# Mutating a nanobody against a DUF3842 family protein

Our target is a bacterial DUF3842 family protein: MKILIIDAQGGGMGRQLVTSVKKEFPQAEVGAVGTNSLATSNMLKAGADYAATGENAVLVGCRRSDVIIGPVGIAIADSMHGEITPAMAAAVGQSNAKKLLIPMNQCGNVIVGVKNTSMSYMIEAVTGQLREYVKGYVF

Our starting nanobody, numbered sequentially along its chain, is: QVQLVESGGGLVQAGGSLRLSCAASGSDLSKMLTGWYRQAPGKQRELVAAIISANDSNYADSVKGRFTLSRDNAKNTVYLQMNSLKPEDTAVYYCNVKRYGEYWGQGTQVTVSS

The predicted pose of the binder on its target:
């Protein structure tokens, strides 16, 4: 099972995702792609099995992964202060991978219908979805 | 290369218990998706039990409450404790691991007599 975590800016969400996913799913291959070197470095330090930076790494990673995880902005062109290029957003959206996108109310984007946006809640929700995915992967 | 060796099968009367072992070499089982499958004569191979995450395992409905997975990381071994065995549990039991590929053991026969 190949999991791709994509993040931007400081990589804070990506770091927490890598930590939690590696802890709960040591059997998964976790790749991390940052839009910049700070985000990449933070995710690698958190225990990603490999890490890379930049647009082409996102494009390649999206083609090779079973699951893509990150802030919802990774699927929105020009989001995250311009760190998400149109090509990156398209690659995420067009991938056959399962997308687990964390809603964030930043930069004028509001994801309606979300009750709890705390980081700890969202990370637990991601690991819950991964458990259901793994059940389907083994069956 | 990952190699898997199952052991612990045999003949047992209904209601009895067996413990299957799957010892691995060439890879760390704690970093792989690990499970047990079984195949009865004339039937398709089916999942019995799998380790889903560090803290969770999934069981086929037919074995829930009777079978238990455990792992000994120091021995790089996964166990299937089978209690309250029924004739319907008669099959060849296979250890399976997945990460970058899928690997199977040779199988161990479990026969449950009435």
């Amino acid at each position: 099972m190949k999991i791709l975590i994509i993040d931007a800016q400081g990589g804070g969400m990506g770091r927490q995702l890598v930590t939690s996913v590696k802890k709960e799913f040591p059997q998964a291959e976790v790749g991390a792609v940052g839009t910049n070197s700070l985000a990449t470095s933070n995710m690698l330090k958190a225990g990603a099995d490999y890490a890379a930076t930049g647009e082409n790494a996102v494009l390649v990673g999206c083609r090779r992964s079973d699951v893509i995880i990150g802030p919802v902005g990774i699927a929105i062109a020009d989001s995250m202060h311009g760190e998400i290029t149109p090509a990156m957003a398209a690659a995420v959206g067009q991938s056959n991978a399962k997308k687990l996108l964390i809603p964030m109310n930043q930069c004028g984007n509001v994801i309606v219908g979300v009750k709890n946006t705390s980081m700890s809640y969202m990370i637990e929700a991601v690991t819950g979805q991964l458990r259901e995915y793994v059940k389907g992967y083994v069956f | 290369q990952v190699q898997l060796v199952e052991s612990g099968g045999g003949l047992v009367q209904a209601g009895g218990s067996l413990r299957l072992s799957c010892a691995a070499s060439g890879s760390d089982l704690s970093k792989m998706l690990t499970g047990w499958y079984r195949q009865a004569p004339g039937k398709q191979r089916e999942l019995v039990a799998a380790i889903i995450s560090a803290n969770d395992s999934n069981y086929a409905d037919s074995v829930k409450g009777r079978f238990t997975l455990s792992r000994d990381n120091a021995k790089n071994t996964v166990y299937l404790q089978m209690n309250s065995l029924k004739p319907e549990d008669t099959a060849v039991y296979y250890c399976n691991v997945k990460r970058y590929g899928e690997y199977w053991g040779q199988g161990t026969q479990v026969t449950v007599s009435s």

Every structure here is a computer model, and every binding outcome is a prediction from it rather than a measurement.

## Trial 1: S30I

We begin in the nanobody's CDR1, where S30 grazes target P26 and Q27. Predicted binding improves, giving us a new working design. I30 rests against target P26 and forms a backbone hydrogen bond with Q27. A larger nonpolar side chain probably suits the proline ring.

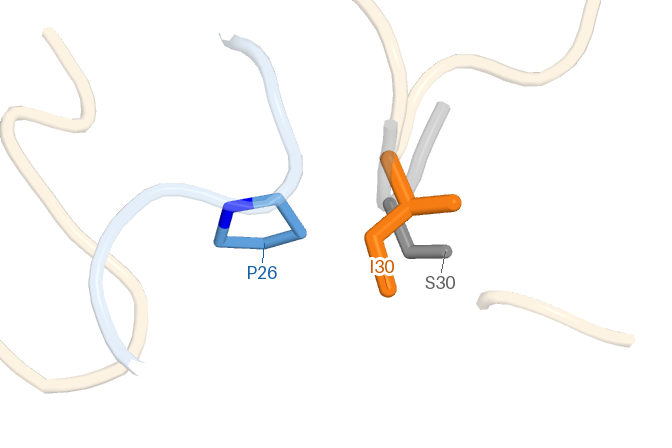
S30I beside target P26, with the old side chain gray, the new one orange and the target blue. Here and below, any dashes link polar atoms that lie close in one sampled model; the text goes by what most predictions agree on, which may be fewer bonds.

## Trial 2: M32Y+K98R

M32 in CDR1 brushes target Q27, while K98 in CDR3 brushes target Y137 and V138. Predicted binding is essentially unchanged, so we keep neither mutation. Y32 stays peripheral, and R98 hydrogen-bonds to the backbone of target Y137 without evident benefit.

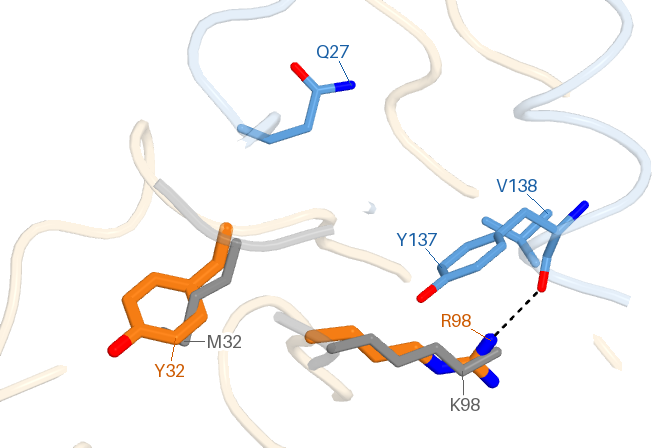
M32Y+K98R with target Q27, Y137 and V138.

## Trial 3: M32Y+L33Q

Now M32Y comes with a mutation of its neighbor L33, which lies against target Q27, Y137 and V138. The pair improves predicted binding and is kept. Q33 hydrogen-bonds to target Q27, although framework Y37 loses its bond to the backbone of target V138. The amide pairing may help, but neither mutation is tested alone.

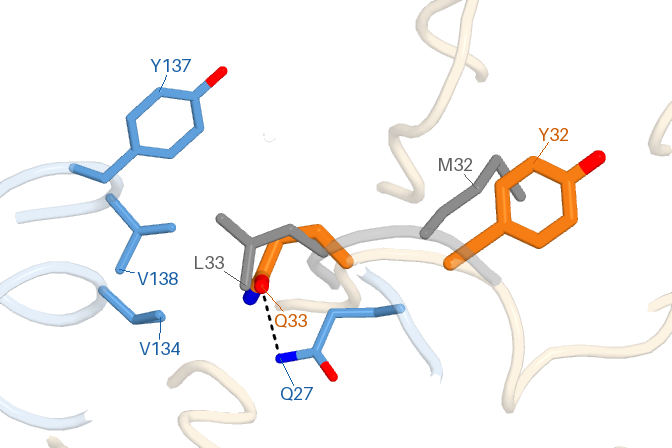
M32Y+L33Q with target Q27, V134, Y137 and V138.

## Trial 4: N58D

Over in CDR2, N58 leans on target K135 and F139. Predicted binding falls sharply, and we leave this variant behind. The model cannot place it reliably. You might expect an acid to suit the nearby lysine, so the contacts don't explain this.

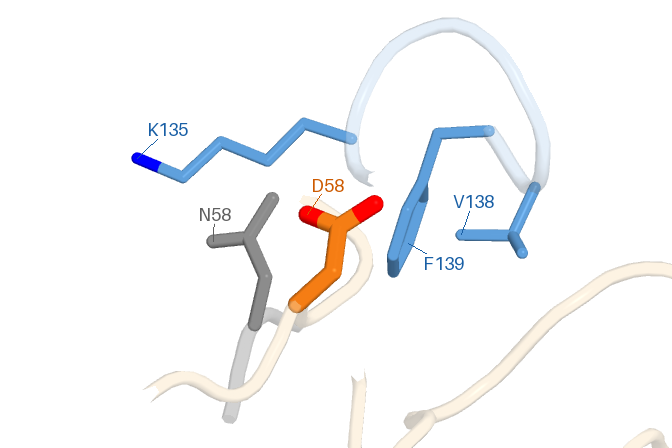
N58D laid onto the earlier pose, near target K135, V138 and F139.

## Trial 5: T34V+D56E+N58D

Here is N58D again, in company. T34 in CDR1 has no steady target contact, and D56 in CDR2 just reaches target R131. Predicted binding improves, and all three enter the working design.

E56 forms salt bridges with target R131 and K135, plausibly because glutamate reaches farther. D58 retains target F139, V34 makes no steady contact, and binder Y100 loses its hydrogen bond to target E29. We cannot credit any one mutation.

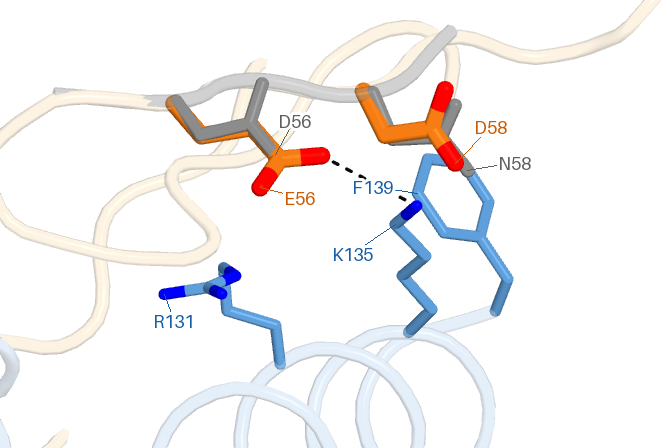
D56E+N58D with target R131, K135 and F139.

## Trial 6: Q33L+N55T

Binder Q33 hydrogen-bonds to target Q27, while N55 in CDR2 has no steady partner. Predicted binding holds about level, and the working design stands. L33 meets target Y137 and V138, and T55 and binder S53 hydrogen-bond to target E24. Losses may offset such gains: position 33's hydrogen bond goes, as does binder R99's salt bridge to target D49.

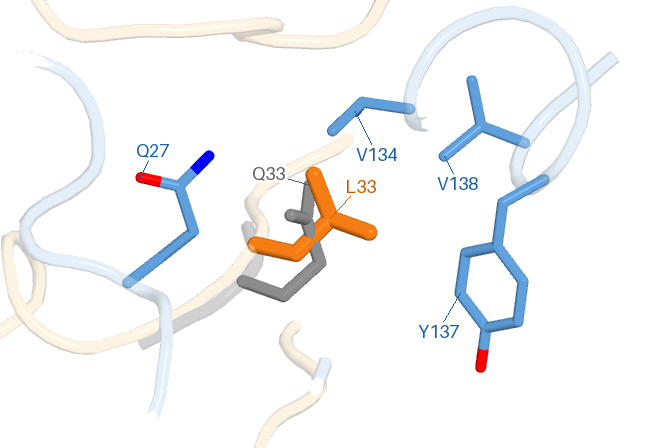
Q33L with target Q27, V134, Y137 and V138.

## Trial 7: I51S+A54E

In CDR2, I51 skims target Q27 and V134, and A54 shares a backbone hydrogen bond with target E24. Predicted binding is greatly reduced, so both mutations are dropped. No dependable complex emerges. Perhaps the new glutamate repels target E24, or serine leaves the loop less supported.

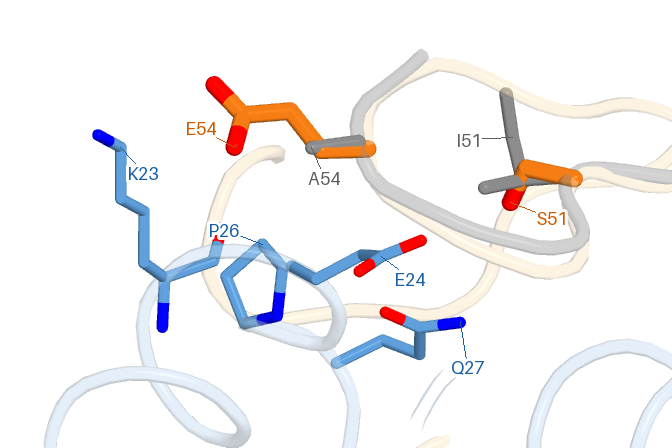
I51S+A54E laid onto the earlier pose, near target K23, E24, P26 and Q27.

## Trial 8: S53P

In the same loop, S53 nestles against target E24 and F25. Proline cuts predicted binding steeply and is discarded. The placement is uncertain, but its rigid ring could distort a stretch where both neighbors make backbone hydrogen bonds with the target.

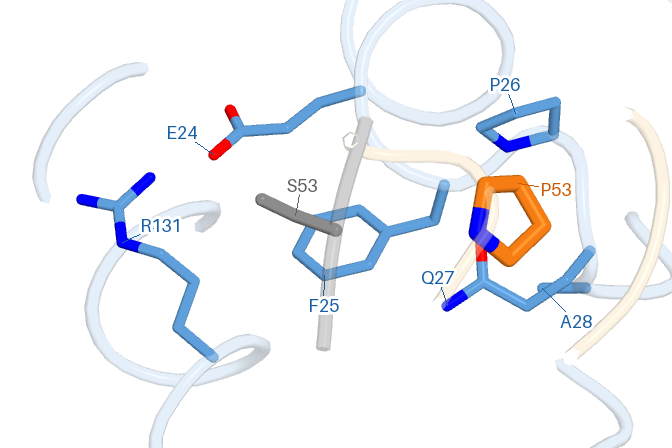
S53P laid onto the earlier pose, near target E24 through A28 and R131.

## Trial 9: K31Y

Back in CDR1, K31 makes only glancing contact with target P26 and Q27. We see a large reduction in predicted binding, so lysine stays. The model settles on no convincing arrangement, and those faint contacts don't tell us why.

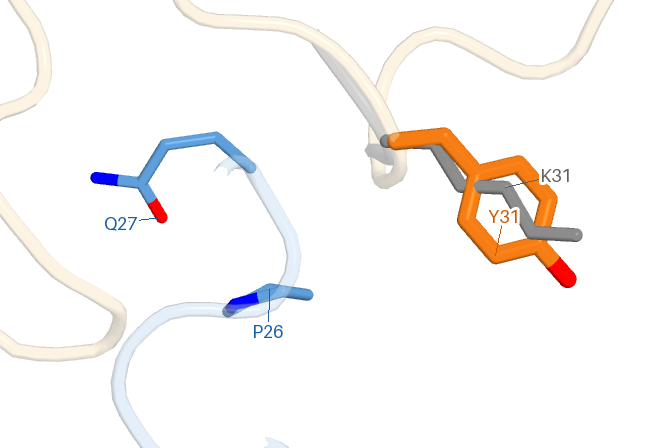
K31Y laid onto the earlier pose, near target P26 and Q27.

## Trial 10: Y59A

Y59 in CDR2 lightly touches target F139. With alanine, predicted binding is improved, and we carry it forward. A59 still only grazes that residue, but binder A54 gains contact with target P26. Removing the ring may let the loop settle differently.

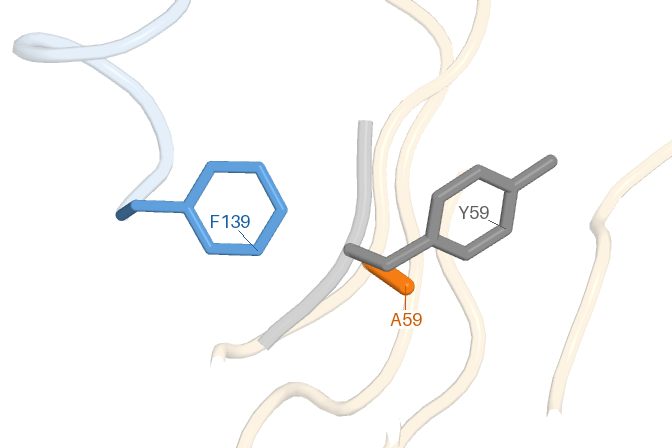
Y59A beside target F139.

## Trial 11: S53Q+R99D

Binder S53 contacts target E24 and F25. R99 in CDR3 salt-bridges target D49 and hydrogen-bonds to the backbone of P26, though it sits near the target's positive K22. Predicted binding drops heavily, and neither mutation survives. There is no reliable complex to inspect. Aspartate could repel target D49, and glutamine could crowd CDR2.

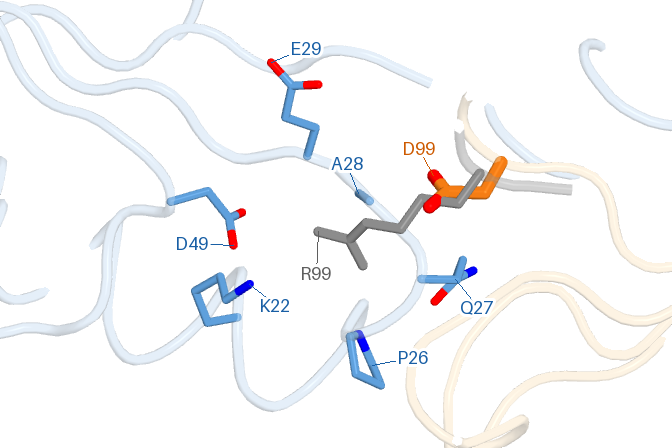
R99D laid onto the earlier pose, near target residues including K22, P26 and D49.

## Trial 12: I30S

This trial returns binder I30, which rests on target P26, to serine. Predicted binding is much reduced, so isoleucine remains. The model loses confidence in the placement, consistent with a need for nonpolar contact at that proline.

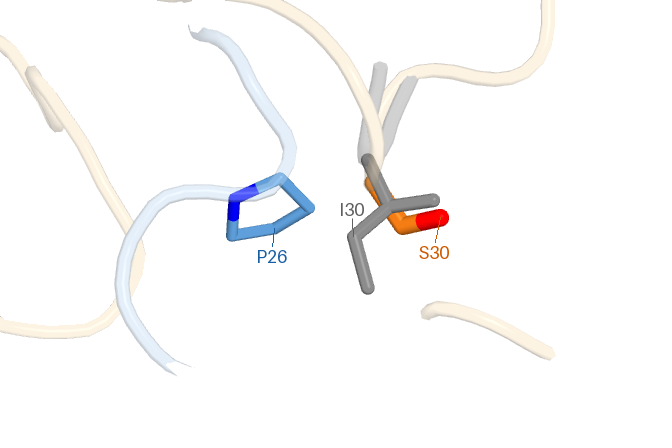
I30S laid onto the earlier pose, beside target P26.

## Trial 13: Y32F+N55T+E56Q

Binder Y32 and N55 brush target Q27 and E24, respectively, while E56 salt-bridges target K135. Together the mutations strongly reduce predicted binding, and we keep none. No trustworthy complex appears. Losing the charge at binder position 56 is a plausible cause, though it is not isolated.

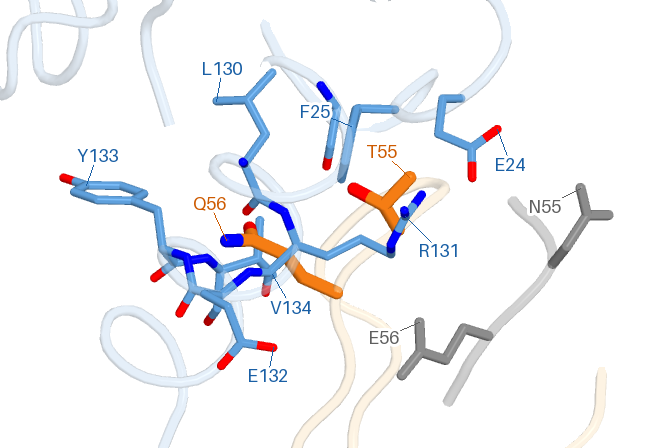
N55T+E56Q laid onto the earlier pose, near target residues including E24, F25 and R131.

## Trial 14: I30V

What about trimming one carbon from binder I30, the partner of target P26? Predicted binding falls a long way, and valine is rejected. The nanobody shifts, V30 merely skims target Q27, and binder A54 loses target P26. Being nonpolar seems insufficient without isoleucine's reach.

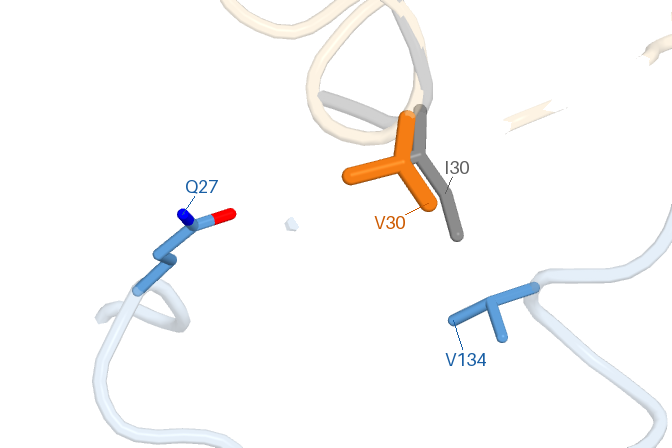
I30V with the old binder laid onto the new pose, near target Q27 and V134.

## Trial 15: Y100I

In CDR3, Y100 lies against target E29. Isoleucine brings a steep loss of predicted binding, so tyrosine stays. The variant cannot be positioned with confidence. A branched side chain may be a poor substitute for the broad, hydroxyl-bearing ring.

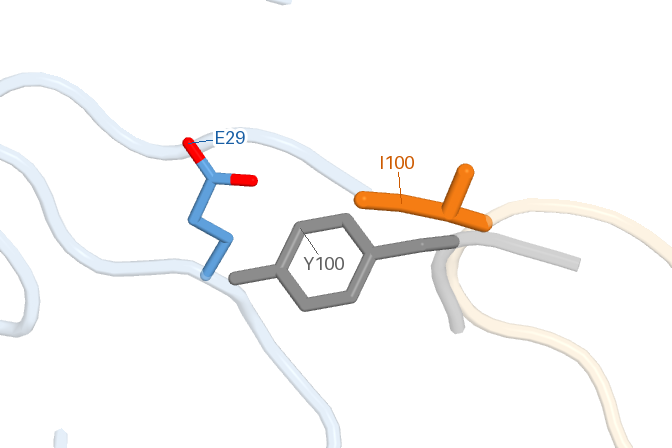
Y100I laid onto the earlier pose, beside target E29.

## Trial 16: S53N

We return to binder S53, against target E24 and F25. Predicted binding is severely reduced, and serine stays. As with proline and the variant containing glutamine, the complex is uncertain, suggesting there is little room here.

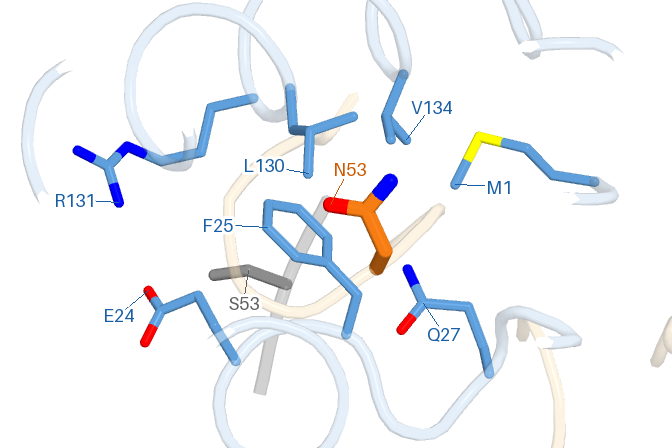
S53N laid onto the earlier pose, near target residues including E24, F25 and R131.

## Trial 17: D58H

D58 in CDR2 sits against target F139. Predicted binding hardly moves, so the working design keeps aspartate. H58 touches both target K135 and F139. A negative charge here appears unnecessary.

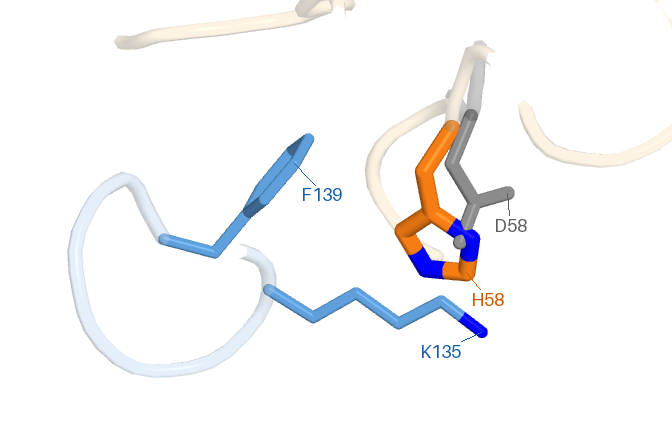
D58H with target K135 and F139.

## Trial 18: Y32M+A59Y+Y100F

Binder Y32 and A59 graze target Q27 and F139, respectively, and Y100 leans on target E29. Predicted binding is reduced, and we set the trio aside. All three replacements make much the same contacts. Undoing Y59A may contribute, since that mutation helps on its own.

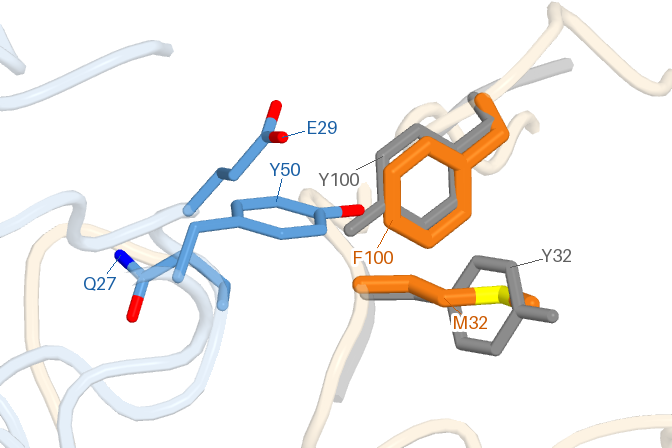
Y32M+Y100F with target Q27, E29 and Y50.

## S30I+M32Y+L33Q+T34V+D56E+N58D+Y59A

Our best design overall comes from trial 10. Its predicted binding is greatly improved over the start, and its interface is modeled with confidence.

Its sequence is: QVQLVESGGGLVQAGGSLRLSCAASGSDLIKYQVGWYRQAPGKQRELVAAIISANESDAADSVKGRFTLSRDNAKNTVYLQMNSLKPEDTAVYYCNVKRYGEYWGQGTQVTVSS

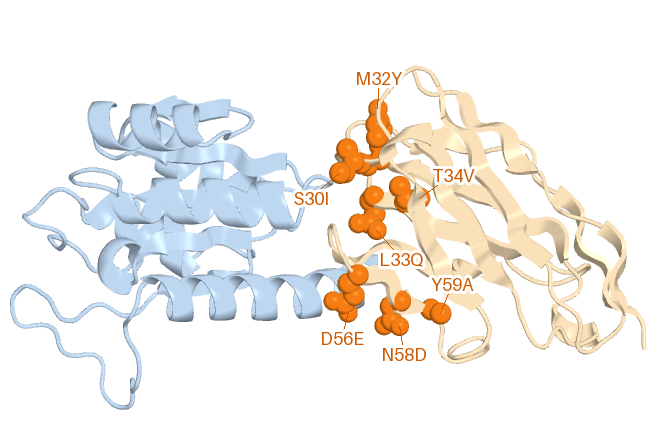
The whole final complex, with the target pale blue, the binder pale orange and side chains that differ from the start as orange spheres.

So what does this target want? In CDR1, the predictions favor isoleucine at 30 against target P26. Glutamine at 33 meets target Q27 and V138, though leucine is tolerated alongside N55T.

In CDR2, they favor small residues, S53 and A54, beside target E24, and a long acid at 56 facing target K135. The evidence for 54 and 56 comes only from combined mutations. Binder L47, A50 and I52, never varied, supply nonpolar contact around target V134, V138 and F139. In CDR3, the favored design keeps a positive R99 opposite target D49 and tyrosine at 100 against target E29.

The predictions argue against shortening binder residue 30, putting tyrosine at 31, enlarging or stiffening 53, restoring tyrosine at 59, or using isoleucine at 100. They also favor judging mutations in context: N58D sharply reduces predicted binding alone, yet belongs to the best design.